The target was UPF0251 protein MA_4245 from Methanosarcina acetivorans: MKKCRGRPKCPRRVEQTPDITYFKPRGVPLSDLEVVSLTVEELEALRLVDIEGLRQEDAASRVGISRRAFWEDLKSARMKVAIALSKGKAIEIKGGNYIRAESSDINEDADT

The starting antibody Fv, numbered sequentially along each chain, was: VH: EVQLVESGGGLVQPGGSLRLSCAASGFTFDDPVMNWVRQAPGKGLEWVGQIRGKSSSYTTHYAESVKGRFTISRDDSKNSLYLQMNSLKTEDTAVYYCARFGSVYSVIDYWGQGTTVTVSS VL: DIVMTQTPLSLSVTPGQPASISCKSSQSLLYKGVEEDLNWVLQKPGQSPQRLIYEASDRDSGVPDRFSGSGSGTDFTLKISRVEAEDVGVYYCMQLIPPKTFGQGTKLEIK

Backbone model:
């Protein structure tokens, strides 16, 4: 009975999902822009490390994956944002392999 | 500093063919969407078509009025945009502009001076 | 193709007075739920066209604040709060969802 056999990505635990899913340069119509797809778990990696300031090992534990897998998500996310900003592409937040951490969170929300 | 210069206009009979060129300078040519726009004598602007950049595999779009008769191509090594016009009709008589509408390299629209195509017997 | 209908086709305005130009599209210009890709373009006599407004309401750099764009969906308006002599020319609305299309144009003249 093995979990995460081979190289398929393990599901990431995500605490927030965005309502706003498009970011674009002004002055160029979206139909003329290339679009970089940023996955929901890639956005979560940015939030945990670059906004919340967690160490990568702590963020990886919170997401429910190995430190190496989290580092790869974070690296991919940072590269995608850098490409979009430096080359003037739109960013669409969609897809990914994740599980939402909502009302099923047990210990952090015990007083609800 | 940005320049777009059209050439290749002239007089042609109905059913004939003509190839227009647009030489670009002053910007990185290979990624912006490039457009052809025409203006018949005393009339308004009409978009003819576009070609996307290398990163979008040079995908083209055309106005219905020219689809199947006109072909847009580009040669990024020569900073050049082309319009091949076949099966020309008298209603294709116009000044033809190449244009780069706002892009990630400059959000300002740039237009050429235009080249005149006259289709008549 | 999306048809763009401008009204009026001609305006004659006393300097200092306002002007308003309507543009209607045959279908919604809201692209992917994100934006209306509609521009307003001015062609001054003897010049190439120049963009004034993009995304229905945003002024280009260097465009005076007396120009404003508004509208959504299928109905769009360009307003000039106080017309000046330099505003003479033909105004076009243009939608940018391929195949791109222009309105018929509105010629603005000074009385």

All structures and effects described here came from computational predictions of the interface, and none was measured.

The first trial combined light Lys32Met and Asp58Gln. The lysine had grazed target Tyr22 and Leu30, and the aspartate had formed a salt bridge with target Arg26. Once these changes were introduced, predicted binding was probably weaker. Methionine rested against target Leu30, but glutamine found no lasting partner, so the lost charge pair may have outweighed the added packing. The starting design remained the parent, the best design so far and the base for further changes.

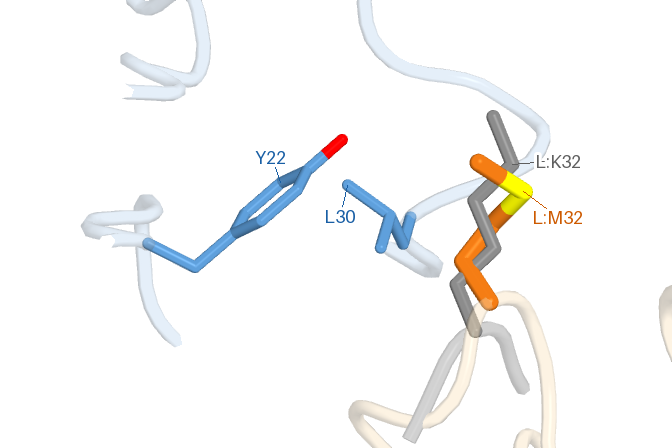
Light Lys32Met near target Tyr22 and Leu30, with the old side chain gray, the new one orange and target residues blue. Only one of the repeated predictions is pictured each time, with dashes for its possible hydrogen bonds; the text goes by what most predictions agree on, which may be fewer bonds.

Next came heavy Arg52Lys and light Glu35Met. The arginine had hydrogen-bonded to the backbone of target Ser31 and Asp32, while the glutamate held target Lys24 and the Leu30 backbone. The predicted effect was weaker binding. The complex could not be placed reliably, so no new contacts could explain this, although methionine cannot replace a carboxylate's salt bridge.

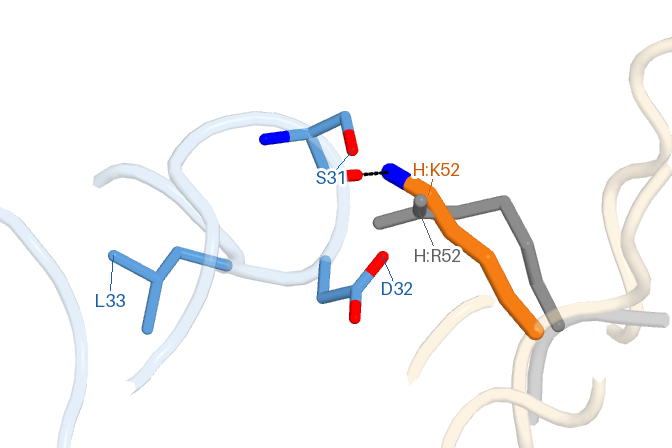
Heavy Arg52Lys with target Ser31, Asp32 and Leu33.

The third trial made heavy Arg52Phe, Gly53Ile and Val107Glu. Besides its backbone bonds, the arginine had leaned on target Asp32; the glycine had no stable contact, and the valine brushed target Arg26 and Gly27. This variant was a stronger predicted hit and became the parent. Phenylalanine kept the packing on target Asp32, isoleucine reached Glu34, and glutamate lay against Arg26 and Gly27. Broader packing may have compensated for several lost polar bonds, but no single change could be credited.

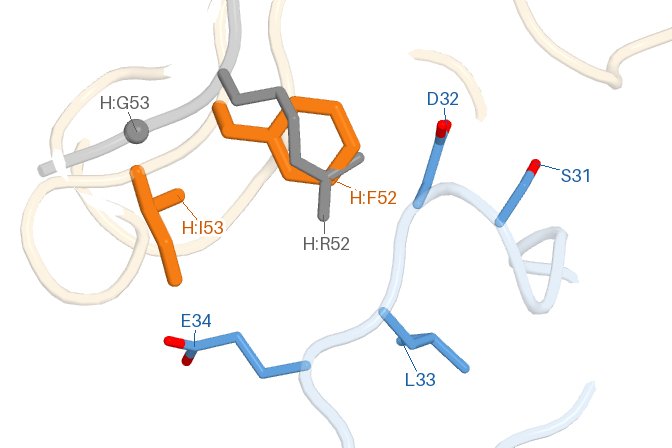
Heavy Arg52Phe and Gly53Ile beside target Ser31 through Glu34.

Light Tyr31Phe and Lys32Gly altered neighbours that both touched target Leu30, with the tyrosine also meeting Ser31. With both in place, the antibody became a weaker binder in the prediction. Phenylalanine preserved the ring's contacts, whereas glycine made none, and heavy Ile53 and Tyr105 also lost contacts. Removing the lysine's packing, or loosening its loop, was a plausible cause.

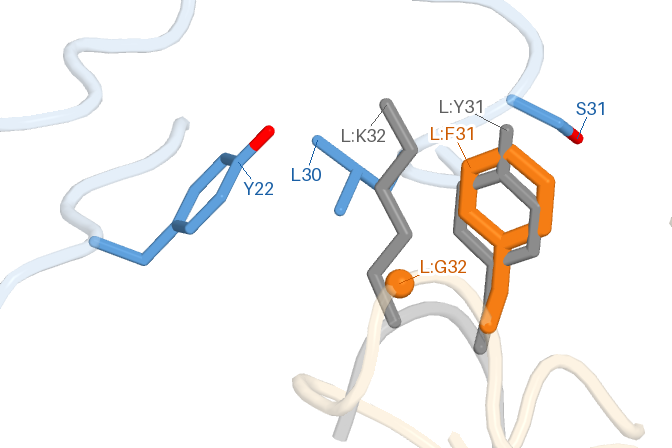
Light Tyr31Phe and Lys32Gly with target Tyr22, Leu30 and Ser31.

Heavy Ile53Gly was paired with light Val34Ile. The old isoleucine had touched target Glu34, and the valine target Tyr22 and Leu30. Binding was expected to get neither stronger nor weaker, and the parent stayed. The larger light-chain residue met the same partners, while glycine lost the contact with target Glu34, suggesting that this packing was dispensable.

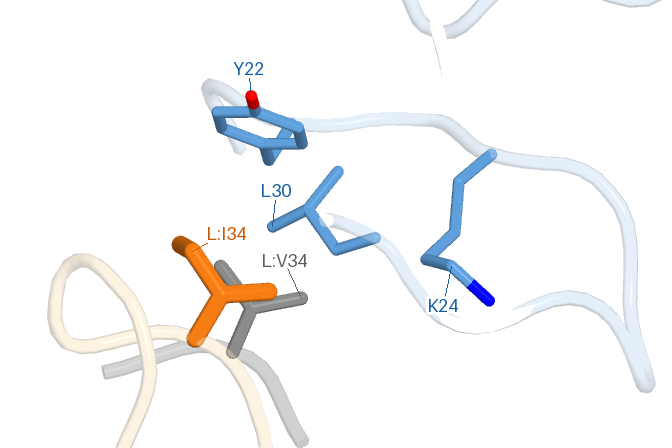
Light Val34Ile among target Tyr22, Lys24 and Leu30.

Heavy Ile53Gly was then tried with light Tyr31Phe, changing the side chains against target Glu34 and against Leu30 and Ser31, respectively. The result was a predicted hit comparable to the parent and was not kept. Glycine again made no contact and phenylalanine retained both partners, so the tyrosine's hydroxyl seemed to add little.

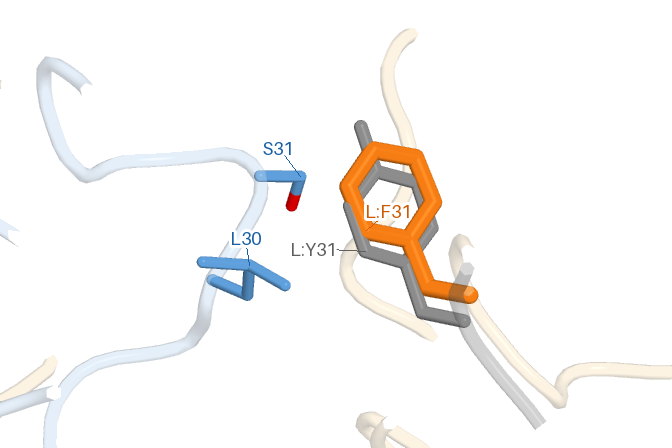
Light Tyr31Phe beside target Leu30 and Ser31.

Heavy Glu107Trp and light Glu55Tyr replaced two acids, the first lying against target Arg26 and Gly27, the second salt-bridged to target Lys24. Once the aromatics were introduced, modelled binding weakened. Tryptophan bonded to the target's Arg26 backbone, and tyrosine to Lys24 and the backbone of Gly27 and Val28. These hydrogen bonds apparently did not repay the loss of the Lys24 charge pair and of the hold that light Arg51 and Tyr54 had on target Gly27.

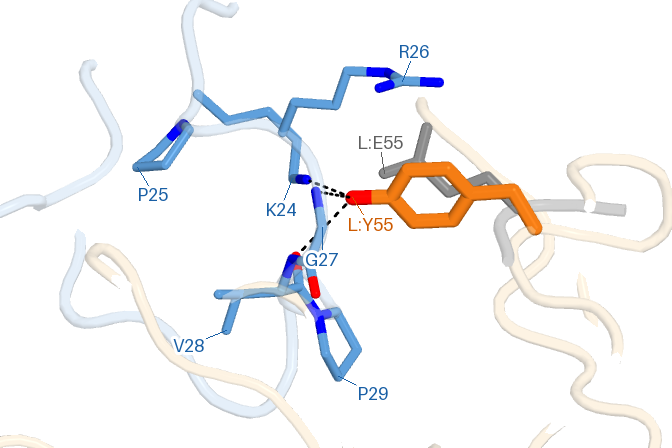
Light Glu55Tyr along target Lys24 through Pro29.

The eighth trial made heavy Glu107Pro and light Asp37Ser, where the glutamate had met target Arg26 and Gly27 and the aspartate target Pro29. The computed effect was little change in binding, so the parent stood. Proline still touched target Gly27 and serine had no stable contact, but light Tyr54 and Glu35 picked up target Arg26 and Pro29, respectively. Neighbours may thus have covered for both acids.

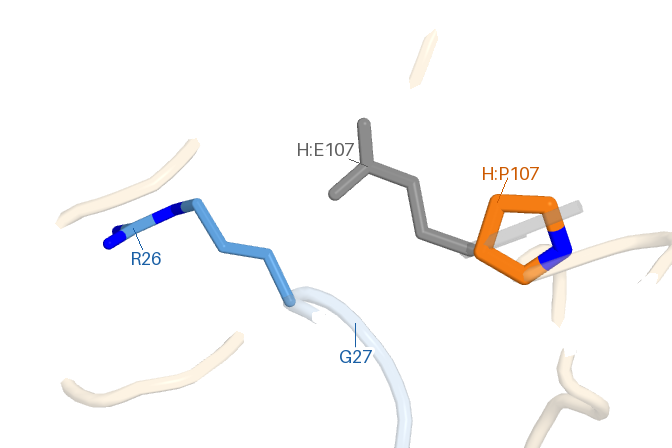
Heavy Glu107Pro with target Arg26 and Gly27.

Heavy Phe52Asn and Ser55Tyr exchanged the ring on target Asp32 and a serine hydrogen-bonded to target Glu34. This gave a weaker predicted hit than the parent. Asparagine only skimmed target Asp32, while tyrosine reached Lys87 and Lys89 instead of Glu34. Heavy Ile53 also left target Glu34, so the loop seemed better served by its grip on the acidic patch.

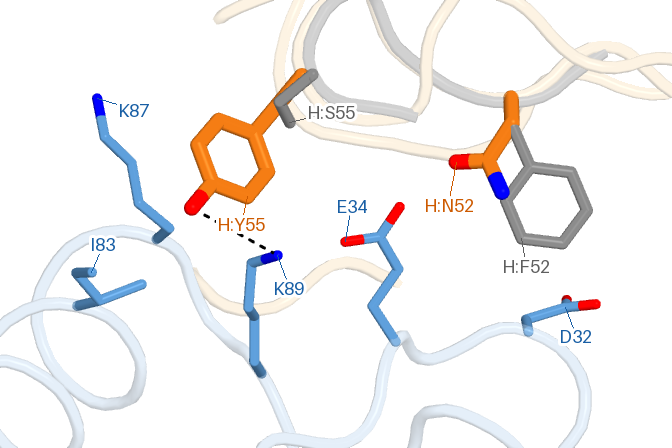
Heavy Ser55Tyr and Phe52Asn near target Asp32, Glu34, Lys87 and Lys89, with the old binder overlaid on the new pose.

Heavy Tyr105Phe and light Tyr31Phe each removed a hydroxyl. The heavy tyrosine had bonded to the backbone of target Ser86, and the light one sat against target Leu30 and Ser31. With these changes, predicted binding became neither tighter nor weaker, and the parent was retained. The light ring kept its contacts, while the heavy ring merely grazed target Ser86. That hydrogen bond appeared expendable, or was offset by small gains elsewhere.

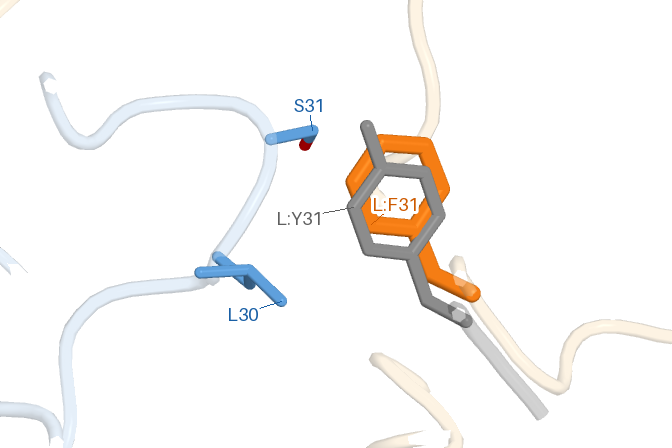
Light Tyr31Phe with target Leu30 and Ser31.

Heavy Ser56Pro came with light Tyr31Phe and Leu96Ser. The serine had hydrogen-bonded to target Glu34, the tyrosine touched Leu30 and Ser31, and the leucine covered Pro29 while its backbone bonded to Ser31. Binding was predicted to get far weaker. Both light positions kept their partners, but heavy positions 55 and 56 lost their hydrogen bonds to target Glu34. Proline, which has neither a hydroxyl nor a backbone NH, may have disrupted that site, and the smaller serine may have buried target Pro29 less well.

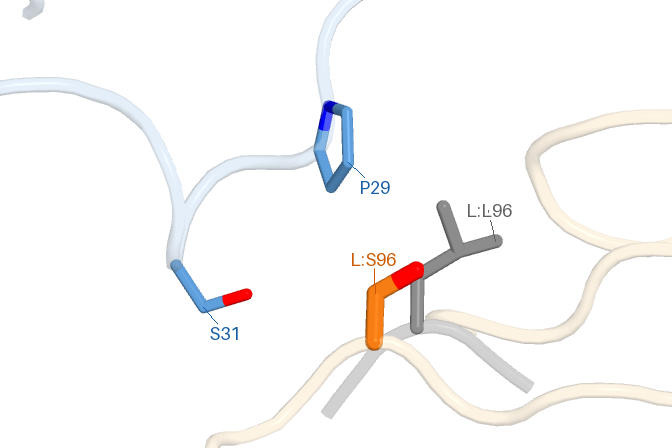
Light Leu96Ser beside target Pro29 and Ser31.

The twelfth trial joined heavy Glu107Arg to light Tyr31Phe and Glu35Asp. The heavy glutamate had touched target Arg26 and Gly27, the tyrosine Leu30 and Ser31, and the light glutamate Lys24 and Leu30. The variant was modelled as a weaker hit than the parent. Phenylalanine kept its partners, and aspartate kept its polar bonds but no longer packed against target Leu30. Arginine touched only target Gly27, whose bond to light Arg51 disappeared. Either a positive charge near target Arg26 or the shorter acid could have contributed.

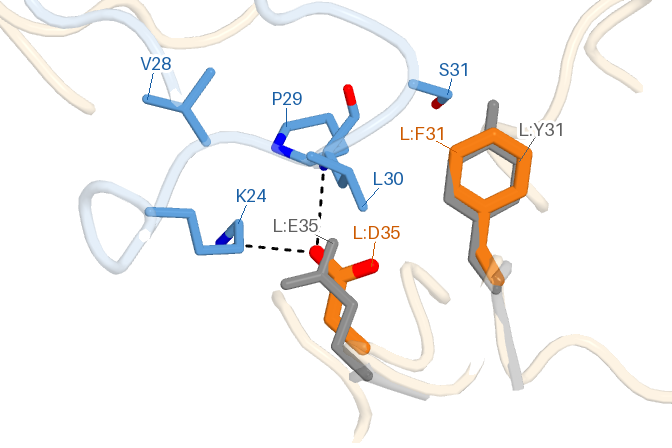
Light Glu35Asp and Tyr31Phe with target Lys24 and Val28 through Ser31.

Heavy Glu107Thr and light Leu96Val shortened the side chains lying on target Arg26 and Gly27 and on target Pro29, respectively. Once they were introduced, expected affinity was about the same, and neither was carried forward. Threonine hardly reached target Arg26, but valine preserved the Pro29 packing and the backbone bond to Ser31. A smaller hydrophobic residue seemed adequate there.

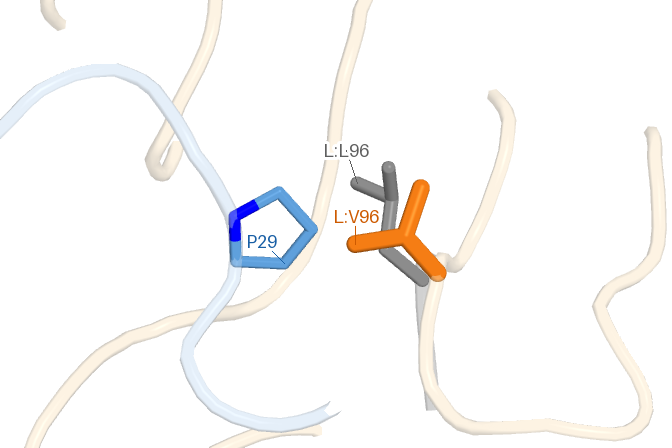
Light Leu96Val next to target Pro29.

Heavy Tyr105Phe and light Asp37Ser were then combined, at residues that had bonded to the target's Ser86 backbone and rested on its Pro29. The predicted effect was stronger binding, making this the new parent. Phenylalanine had no lasting contact and serine only brushed target Pro29, while light Glu35 shifted its packing from target Lys24 to Pro29. Each change had appeared earlier in a neutral pair, and the contacts did not explain the gain. Shedding polar groups that were costly to bury was one possibility.

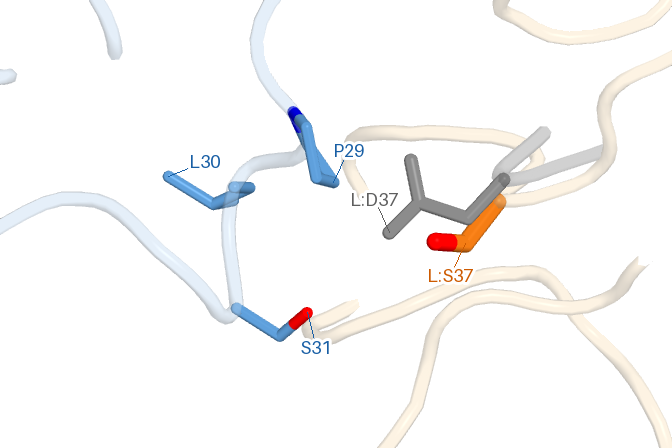
Light Asp37Ser near target Pro29, Leu30 and Ser31.

Heavy Gln50Phe and light Tyr31Phe replaced a glutamine at the edge of target Asp32 and the tyrosine on target Leu30 and Ser31. The variant was a comparable predicted hit, leaving the parent in place. The light ring kept its partners, and the new heavy ring met target Ser31 and Asp32. Heavy Phe52 lost its own contact with that aspartate, so one ring may simply have taken over from another.

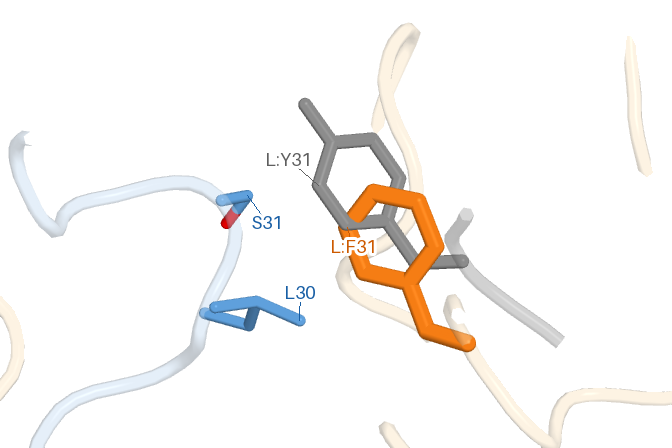
Light Tyr31Phe alongside target Leu30 and Ser31.

Heavy Val104Pro was paired with light Asp58Glu. The valine had touched target Pro25 and Gly88, while the aspartate had no stable partner in this parent. With both introduced, the antibody became a tighter predicted binder, and the changes were kept. Proline retained target Gly88, glutamate made no lasting contact, and heavy Phe105 settled against target Lys87 and Gly88. Proline may have shaped the loop to present that ring, though its effect was not isolated.

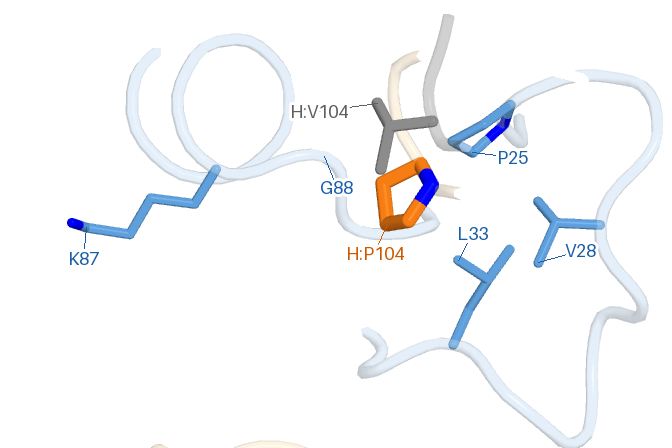
Heavy Val104Pro among target Pro25, Val28, Leu33, Lys87 and Gly88.

That design was the best overall, predicted to bind far better than the start, with moderate confidence in its modelled interface. It carried heavy Arg52Phe, Gly53Ile, Val104Pro, Tyr105Phe and Val107Glu, plus light Asp37Ser and Asp58Glu.

Its sequence was: VH: EVQLVESGGGLVQPGGSLRLSCAASGFTFDDPVMNWVRQAPGKGLEWVGQIFIKSSSYTTHYAESVKGRFTISRDDSKNSLYLQMNSLKTEDTAVYYCARFGSPFSEIDYWGQGTTVTVSS VL: DIVMTQTPLSLSVTPGQPASISCKSSQSLLYKGVEESLNWVLQKPGQSPQRLIYEASERDSGVPDRFSGSGSGTDFTLKISRVEAEDVGVYYCMQLIPPKTFGQGTKLEIK

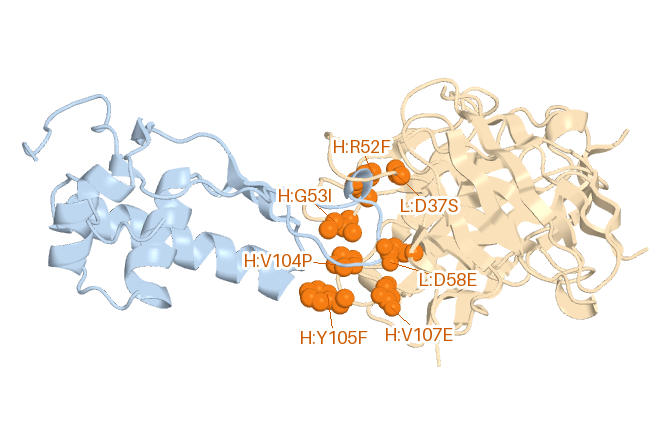
The whole final complex, with the target pale blue, the binder pale orange and side chains that differ from the start as orange spheres.

Overall, the predictions favored a light chain that matched the target's charges and covered its exposed hydrophobic residues. Acids at light 35 and 55 paired with target Lys24, and light Lys100 with target Asp32. An aromatic ring at light 31 and packing side chains at light 32 and 34 covered target Tyr22 and Leu30, leucine or valine at light 96 suited target Pro29, and light Arg51 and Tyr54 held target Gly27. On the heavy chain, they favored phenylalanine at 52 against target Asp32, small hydrogen-bond donors at 55 and 56 for target Glu34, and proline and phenylalanine at 104 and 105 beside target Lys87 and Gly88. Heavy Glu107 ended up paired with target Arg26, though proline and threonine seemed tolerated there.

Since changes always came in groups, the things to avoid were inferences too. The predictions disfavored designs that removed the acids facing target Lys24, disturbed the serines holding target Glu34, put glycine at light 32, or placed tryptophan or arginine at heavy 107.